# Substitutions in an antibody against a DUF1871 family protein

The starting design is an antibody Fv that rests, mainly through its heavy-chain loops, on helices and a loop of a DUF1871 family protein from an Ignavibacteria bacterium.

Target sequence: MSKYLFNKINEILARWNPLDVPHFIASDEYKSYVNDIVSQGKDFDKIRSELKRILVDQMGLTFSDDIPEHSLDLDNVAKEIFNVL

Starting design: VH: EVQLLESGGGLVQPGGSLRLSCAASGFTFSSHAMSWVRQAPGKGLEWVSAINTIGDSTYYADSVKGRFTISRDNSKNTLYLQMNSLRAEDTAVYYCAKYHQNRLYWGQGTLVTVSS VL: DIQMTQSPSSLSASVGDRVTITCRASQSISTALNWYQQKPGKAPKLLIYAASSLESGVPSRFSGSGSGTDFTLTISSLQPEDFATYYCQQSYSNGPITFGQGTKVEIK

Here is the predicted structure of the unmutated complex.
């Protein structure tokens, strides 16, 4: 994976910042997930599913597709990632 | 009711070591970044160190780099500060602090005195 | 790093007075500025976040204002329990947090 692609995906994750950590920490908080997300390939549904898995299973956050705000937030992030792959 | 309880402070000679602990309760510890902030007697607040939620990124003030190590054990809801090569100027009350975004919520502190 | 300078270093005032404390950042920090109160022998307590937002449970006589480099904490009518030291703190991106040197408020 190129340094450029890694940085672009990490910037999207840090801006999203679902754990709501301070700015000076956010750019390092999500680096470990970049490879897992990129490995899904340029496939919106696979990217979205991986983001959901990371939110719920690894970060321990509450998520429901039945809550429009949750679903829209996840869609927007998945779309941003899709567009840079 | 967020609770942060520091322990492990005491009197130590220059060049010695101490390990501080901070027991956390009342919130999801693994979802919050943490810091140590210290206050020398009669002085202001000085940021010492920070650690991200999973513990794989750590940050230090220049005055403690290479001597202090921050760590956390999310399975025990505990934050640590390993302090080596202690100096007189490290004498302070050490506060454990939880981030909520960029805001700090503080424990009661533990006193570290470095004196011959 | 971003340096925070508070003024004054100390002040004495009477109950009922309006008290103003200023904090100046060495570069723009937008509104990323918090205020803390510390009473003797106690841990700091958050009063104001994001320059002007009042923390839950903090009396309405406390208020904050400013953006960029110049910030103000105001106590509209000083009470005996407001005897404390006040600290500003920045957490603007790209750097570790820093604190002002503190302002000690004494009640006459």
């Amino acid at each position: 994976m190129s340094k450029y692609l890694f940085n672009k995906i990490n910037e999207i994750l840090a801006r999203w910042n679902p754990l709501d950590v301070p700015h000076f920490i956010a750019s390092d908080e999500y680096k470990s997930y970049v490879n897992d997300i990129v490995s899904q390939g340029k496939d919106f549904d696979k990217i979205r599913s991986e983001l959901k898995r990371i939110l719920v299973d690894q970060m321990g956050l509450t998520f429901s597709d039945d809550i429009p705000e949750h679903s829209l937030d996840l869609d927007n992030v998945a779309k941003e990632i899709f567009n840079v792959l | 009711e967020v609770q942060l309880l520091e322990s492990g402070g005491g009197l130590v000679q220059p060049g010695g070591s101490l390990r501080l602990s901070c027991a956390a309760s009342g919130f999801t510890f693994s979802s919050h970044a943490m810091s140590w902030v210290r206050q020398a007697p009669g002085k202001g607040l000085e940021w010492v160190s920070a650690i991200n939620t999973i513990g794989d990124s750590t940050y230090y003030a220049d005055s403690v780099k290479g001597r202090f190590t921050i760590s956390r054990d999310n399975s025990k809801n505990t934050l640590y500060l390993q302090m080596n090569s202690l100096r007189a100027e490290d004498t302070a009350v050490y506060y454990c602090a939880k981030y909520h975004q960029n805001r700090l919520y503080w424990g009661q502190g533990t006193l570290v005195t470095v004196s011959s | 790093d971003i340096q925070m300078t508070q003024s004054p270093s100390s002040l004495s005032a009477s109950v009922g007075d309006r008290v103003t404390i200023t904090c100046r950042a060495s570069q723009s920090i937008s509104t990323a500025l918090n205020w803390y109160q510390q009473k003797p022998g106690k841990a700091p307590k958050l009063l104001i976040y994001a320059a002007s937002s009042l923390e839950s449970g903090v009396p309405s006589r406390f208020s904050g204002s400013g953006s960029g480099t110049d910030f103000t904490l105001t106590i509209s009518s000083l009470q005996p329990e407001d005897f404390a030291t006040y600290y500003c703190q920045q957490s603007y991106s790209n750097g570790p947090i820093t604190f002002g040197q503190g302002t000690k408020v004494e009640i006459k």

Every structure and binding outcome described here is computed, not measured. Binder residues carry H: or L: for the heavy or light chain, each numbered sequentially, while target residues have no prefix.

CDR-H2 supplies most of the initial contacts. H:A50 lies against F24, H:S57 lies against D28, and H:T53 hydrogen-bonds to E29 through both backbone and side chain. H:Y59 covers F24 and I25 and hydrogen-bonds to D28. In CDR-H3, H:Y99 meets P22 and H:Q101 meets D20, both in the target's loop.

## H:T53K

The predicted outcome of H:T53K is a large loss of binding to the target. Threonine fits closely against E29, offering it a hydroxyl as well as a backbone hydrogen bond. With lysine, the complex cannot be modelled reliably. Although its charge complements glutamate, lysine is probably too long to reproduce this close fit. The starting design is kept.

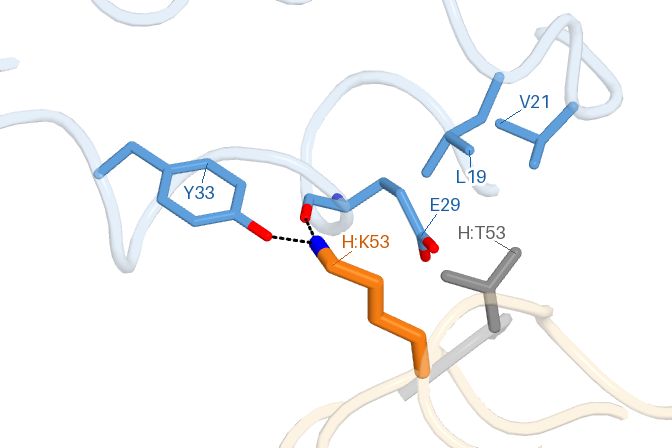
H:T53K is shown with the old side chain in gray, the new one in orange, and target residues L19, V21, E29 and Y33 in blue. Dashes in these pictures mark polar contacts in a single prediction; the text follows the consensus of the predictions, so the two can differ.

## H:N52H

With H:N52H on the binder, predicted binding falls far below that of the starting design. This CDR-H2 asparagine only grazes I25, D28 and E29, yet the histidine variant has no dependable placement on the target. A lightly contacting residue may still occupy a space too tight for a ring.

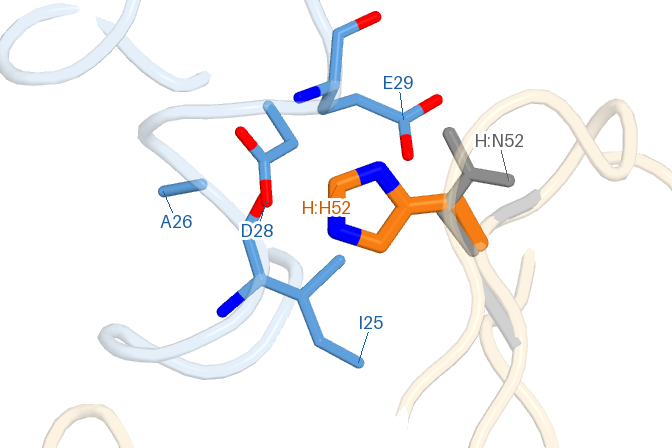
H:N52H is laid onto the earlier design's pose beside target residues I25, A26, D28 and E29.

## H:A50G and H:I51V

Predicted binding by the variant carrying H:A50G and H:I51V trails that of the starting design. Glycine gives up the methyl group that rests on F24, while valine brushes I25 much as isoleucine does. A new contact between H:A33 and V21 does not compensate. Lost hydrophobic packing on F24 is a plausible cause, though neither substitution is tested alone.

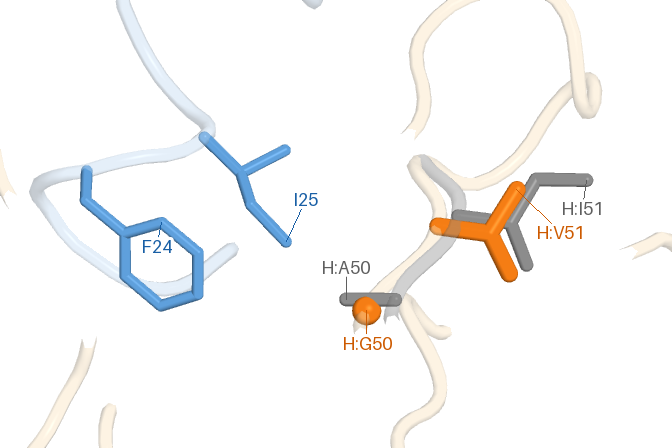
H:A50G and H:I51V appear with target residues F24 and I25.

## H:S31T

The computed outcome of H:S31T is no real change in binding. In CDR-H1, serine lies just within reach of L19 and M59, and threonine, with its extra methyl group, settles against M59. This added contact apparently counts for little, and serine stays.

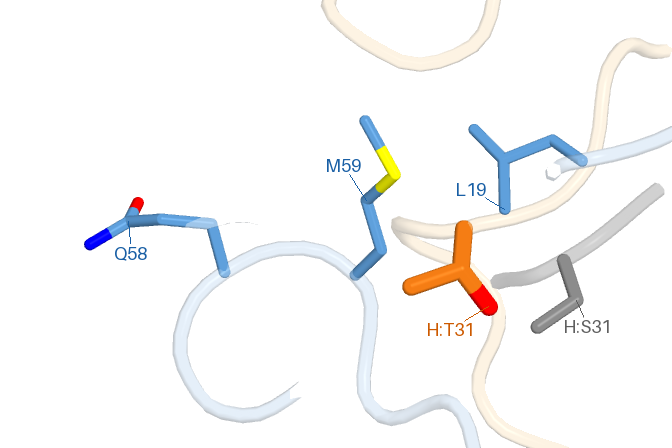
H:S31T is shown near target residues L19, Q58 and M59.

## L:G95S

L:G95S raises predicted binding above that of the starting design. Glycine and serine alike make only marginal contact with F24 from CDR-L3, so the local contacts do not explain the gain. Elsewhere, H:N102 now rests against P22 and hydrogen-bonds to the backbone of target residue H23, while H:S57 loses its packing on D28. Serine is less flexible than glycine and may steady its loop, indirectly helping to position CDR-H3. The substitution is carried forward.

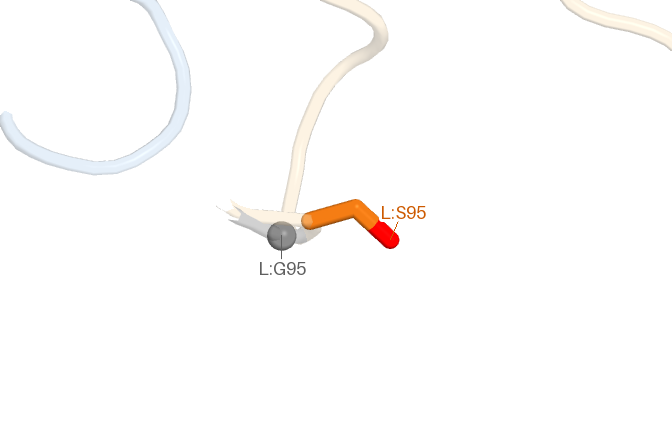
L:G95S is shown with no target residue close enough to be drawn.

## L:N94M

Binding by the L:N94M variant is predicted to fall well short of the best design so far. Both asparagine and methionine merely skim F24 from CDR-L3. A short polar side chain has become a long hydrophobic one, but the contacts offer no explanation for so large a loss.

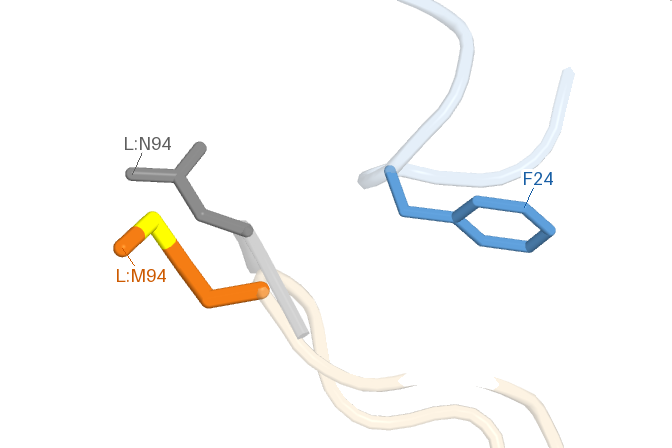
L:N94M appears beside target residue F24.

## H:S31Y and H:Y59F

The predicted outcome of H:S31Y with H:Y59F is a large loss of binding. The new H:Y31 spreads over Q58, M59 and G60, well beyond the light touch of serine. H:F59 still covers F24 and I25 but lacks the hydroxyl that bonds to D28.

H:S57 picks up packing and a hydrogen bond with D28, yet CDR-H3 loosens: H:Y99 loses its packing on F24, H:Q101 its backbone bond with D20, and H:N102 its packing on P22. The missing hydroxyl, the added bulk or both could be responsible.

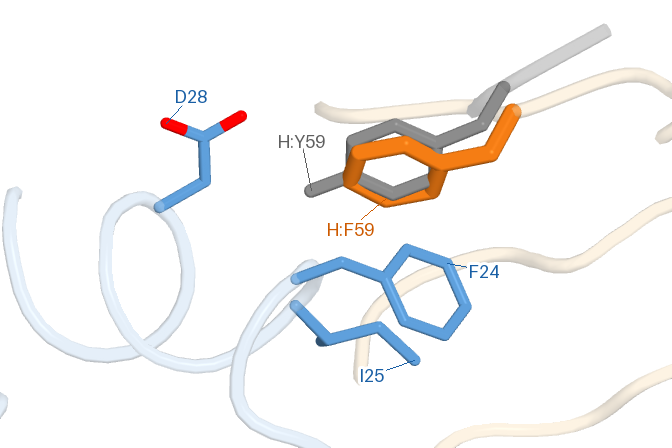
H:Y59F is shown with target residues F24, I25 and D28.

## H:S57R and H:N102Y

With H:S57R and H:N102Y on the binder, predicted binding is sharply down from the best design so far. H:S57 has only a glancing contact with D28, whereas H:N102 lies against the target's P22 and H23 and hydrogen-bonds to the latter's backbone and side chain. The variant yields no trustworthy complex. Both replacements are much larger and may crowd the interface, but their effects cannot be separated.

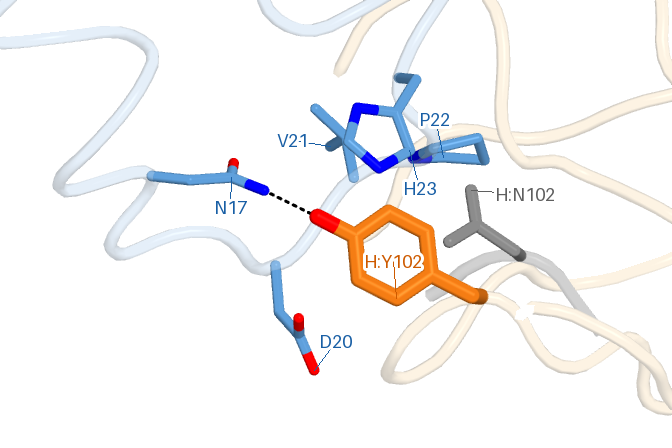
H:N102Y appears among target residues N17, D20, V21, P22 and H23.

## L:I97L

Modelled binding by the L:I97L variant resembles that of the best design so far. Isoleucine at this CDR-L3 position hardly reaches F24, while leucine, branched farther from the backbone, lies against the ring. Rearranging the same hydrophobic bulk seems to add little, and the substitution is not kept.

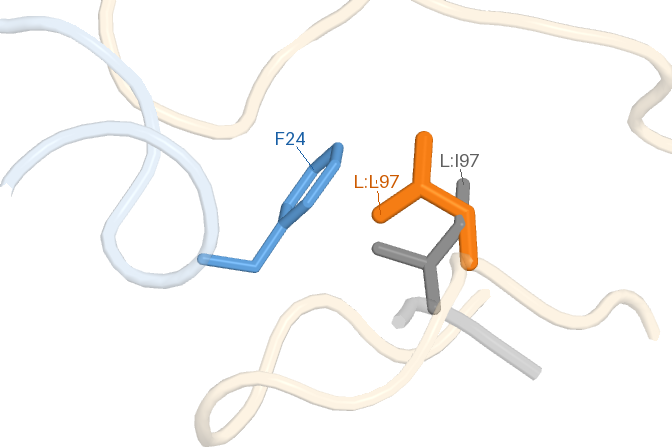
L:I97L is shown next to target residue F24.

## H:Y99K and L:S93Y

The computed outcome of H:Y99K with L:S93Y is a severe loss of binding. Before the change, the H:Y99 ring rests on P22 and F24, and L:S93 shares a backbone-to-backbone hydrogen bond with F24. Afterward, the antibody cannot be placed with confidence. Lysine lacks a flat face for those two rings, and a bulky tyrosine could displace the CDR-L3 backbone, so either may contribute.

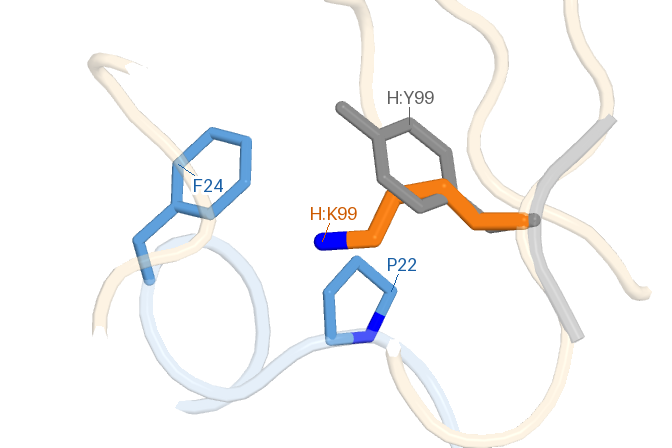
H:Y99K is laid onto the earlier design's pose with target residues P22 and F24.

## H:Q101G

H:Q101G lifts predicted binding above that of the best design so far. Glutamine leans on D20, and their backbones share a hydrogen bond. Glycine gives up the packing, keeps that bond and adds another from its own backbone to D20. H:N52 also closes against E29. Removing the side chain probably lets CDR-H3 present its backbone more favorably. H:Q101G is carried forward with L:G95S.

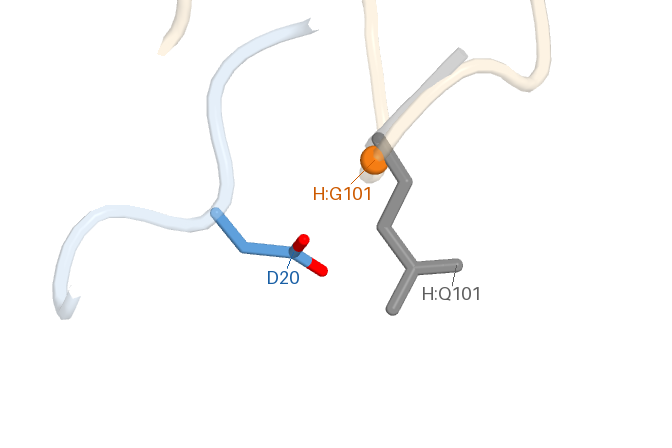
H:Q101G appears beside target residue D20.

## H:Y59S

Predicted binding by the H:Y59S variant lags far behind the best design so far. Tyrosine offers a ring to F24 and I25 and a hydroxyl to D28, whereas serine retains only a faint contact with F24. H:A33 also loses its packing on P22. Serine has a hydroxyl too, but appears too short to fill either role.

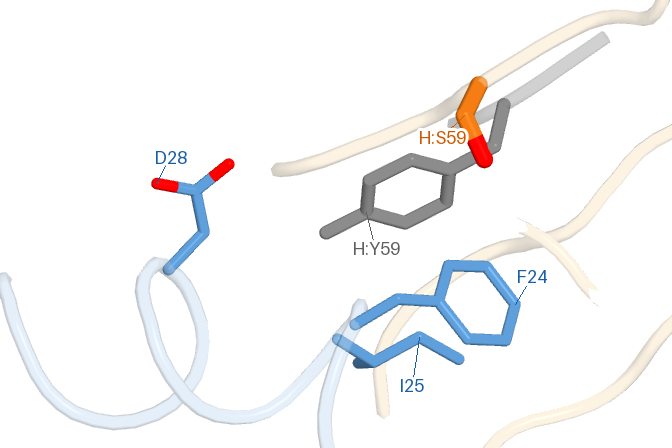
H:Y59S is shown with target residues F24, I25 and D28.

## H:Y99K and H:G101D

The expected outcome of H:Y99K with H:G101D is a large loss of binding. The pair replaces both the ring lying on P22 and F24 and the glycine bonded to D20, and no reliable arrangement emerges. Aspartate may be repelled by the like-charged D20. H:Y99K now features in two poor variants, which casts suspicion on it without isolating its effect.

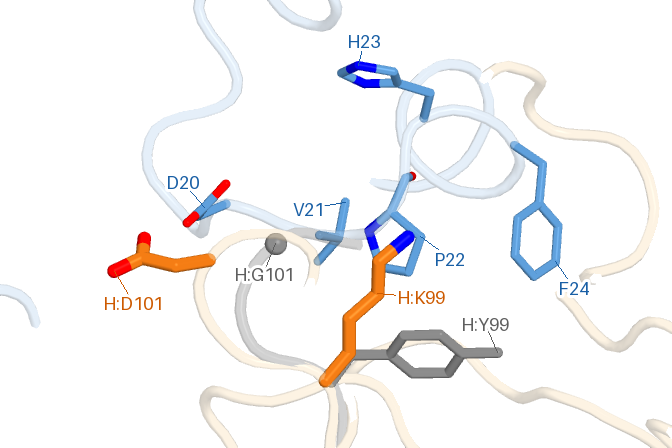
H:Y99K and H:G101D are laid onto the earlier design's pose beside target residues D20 through F24.

## L:N94D

With L:N94D on the binder, predicted binding stays level with the best design so far. Aspartate, like asparagine, only brushes the target's H23 and F24. Elsewhere, H:S31 loses a hydrogen bond to the M59 backbone at no evident cost. Aspartate may be tolerated where methionine is not because it remains small and polar. It is not carried forward.

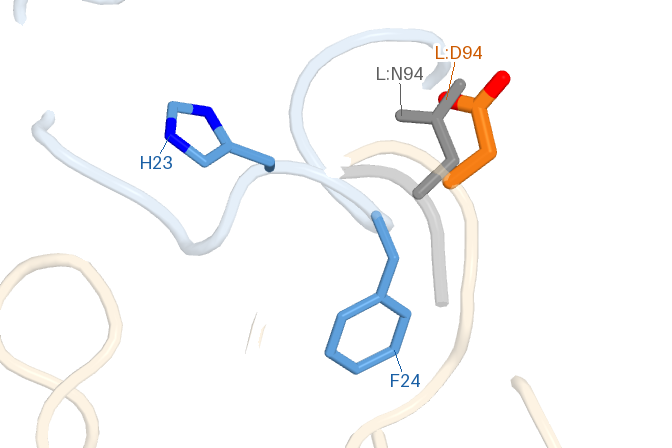
L:N94D appears near target residues H23 and F24.

## H:S57A and L:I97T

Predicted binding by the variant carrying H:S57A and L:I97T surpasses that of the best design so far. Alanine sits against D28, which serine scarcely reaches, and threonine stays at the fringe of F24, as isoleucine does. Its neighbor L:P96 now presses on that ring.

In exchange, H:A33 loses its packing on P22, H:N52 its packing on E29, and H:N102 its bond to the target's H23 backbone. The smaller side chains may allow a closer fit around F24 and D28, though neither can be credited alone. Both are carried forward.

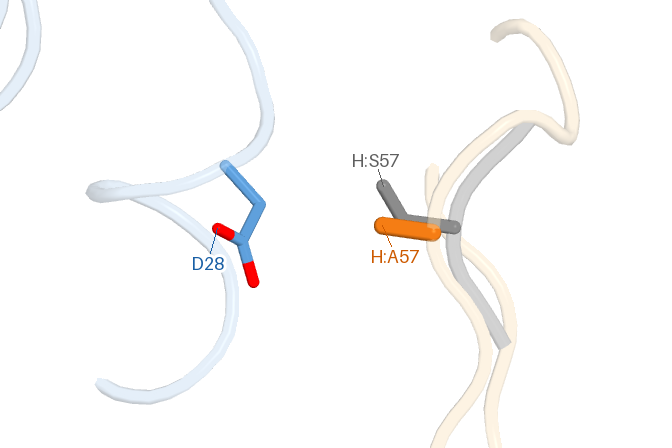
H:S57A is shown beside target residue D28.

## L:N94D in the updated design

The predicted outcome of L:N94D is again no real change in binding. Even with threonine now nearby in CDR-L3, asparagine and aspartate both make only slight contact with the target's H23 and F24. The added charge seems to find no useful partner, and asparagine stays.

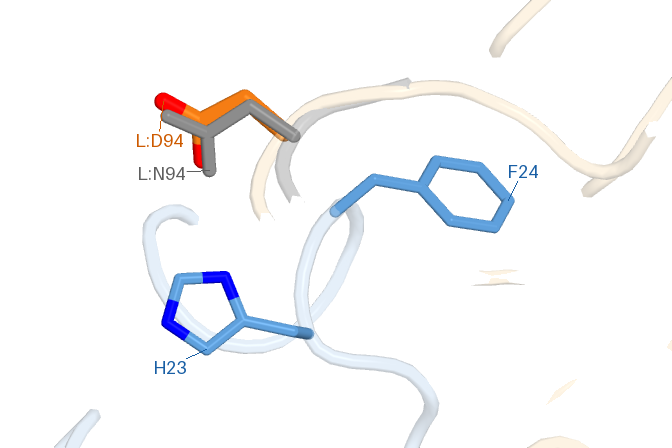
L:N94D is shown with target residues H23 and F24.

## H:T53I

H:T53I brings predicted binding down from the best design so far. Isoleucine keeps the packing and backbone bond with E29 and also reaches L19 and V21. E29 even gains packing from H:N52 and a backbone hydrogen bond from H:I54. However, the bond from threonine's hydroxyl is gone. Lysine also lacks that hydroxyl, so both results suggest it matters, here more than added hydrophobic contact.

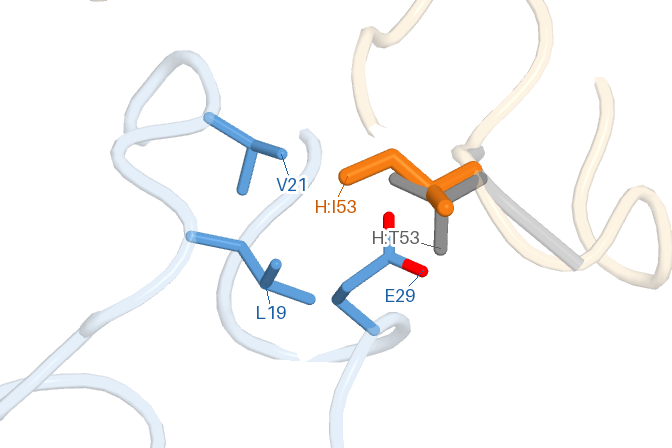
H:T53I appears with target residues L19, V21 and E29.

## H:N52H in the updated design

Computed binding by the H:N52H variant trails the best design so far by a wide margin. This time histidine can be placed, lying against I25 and D28, where asparagine only grazes these residues and E29. The added packing does not explain the loss, but poor results in two backgrounds suggest that the ring strains the fit of CDR-H2. Asparagine is retained.

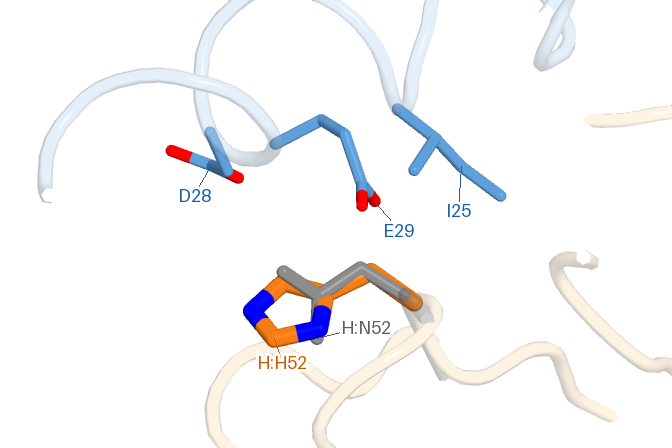
H:N52H is shown beside target residues I25, D28 and E29.

## The resulting design and what the target favors

The best design overall carries H:S57A, H:Q101G, L:G95S and L:I97T. It is predicted to bind far better than the starting design, and its interface is modelled with confidence.

Final design: VH: EVQLLESGGGLVQPGGSLRLSCAASGFTFSSHAMSWVRQAPGKGLEWVSAINTIGDATYYADSVKGRFTISRDNSKNTLYLQMNSLRAEDTAVYYCAKYHGNRLYWGQGTLVTVSS VL: DIQMTQSPSSLSASVGDRVTITCRASQSISTALNWYQQKPGKAPKLLIYAASSLESGVPSRFSGSGSGTDFTLTISSLQPEDFATYYCQQSYSNSPTTFGQGTKVEIK

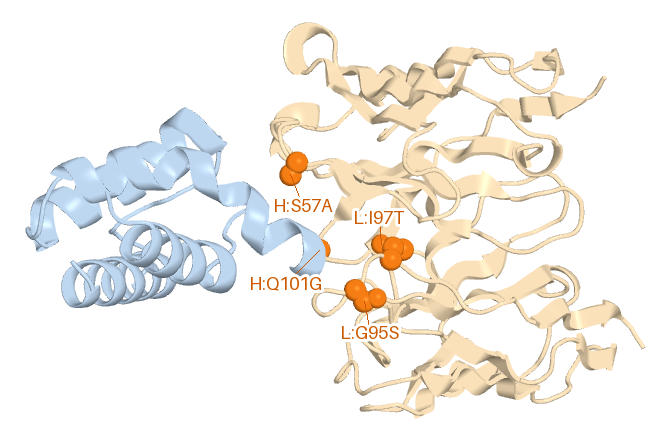
The whole final complex shows the target in pale blue, the binder in pale orange, and side chains that differ from the start as orange spheres.

The predictions favor a binder that surrounds the target's F24. H:Y59, H:Y99, H:A50, the framework residue H:W47, L:S91 and L:P96 all lie against it, while L:S93 bonds to its backbone. Tyrosine suits H:59, where it spans F24, I25 and D28, and appears to suit H:99, where it bridges P22 and F24.

Around this core, the acidic residues are best met with neutral, well-placed groups: the H:Y59 hydroxyl for D28, the H:T53 hydroxyl and backbone for E29, and the H:G101 backbone for D20. H:A33 adds packing on V21, and H:S31 a bond to the M59 backbone. Small residues are also favored nearby, namely serine at L:95 and the pairing of alanine at H:57 with threonine at L:97.

The predictions argue against histidine at H:52, methionine at L:94, shortening H:Y59 and removing the H:T53 hydroxyl. Paired substitutions warn less directly against glycine at H:50, lysine at H:99, aspartate at H:101, and bulky residues at H:31, H:57, H:102 or L:93. On this surface, close fit and preserved hydrogen bonds appear to serve predicted binding better than extra contact from larger side chains.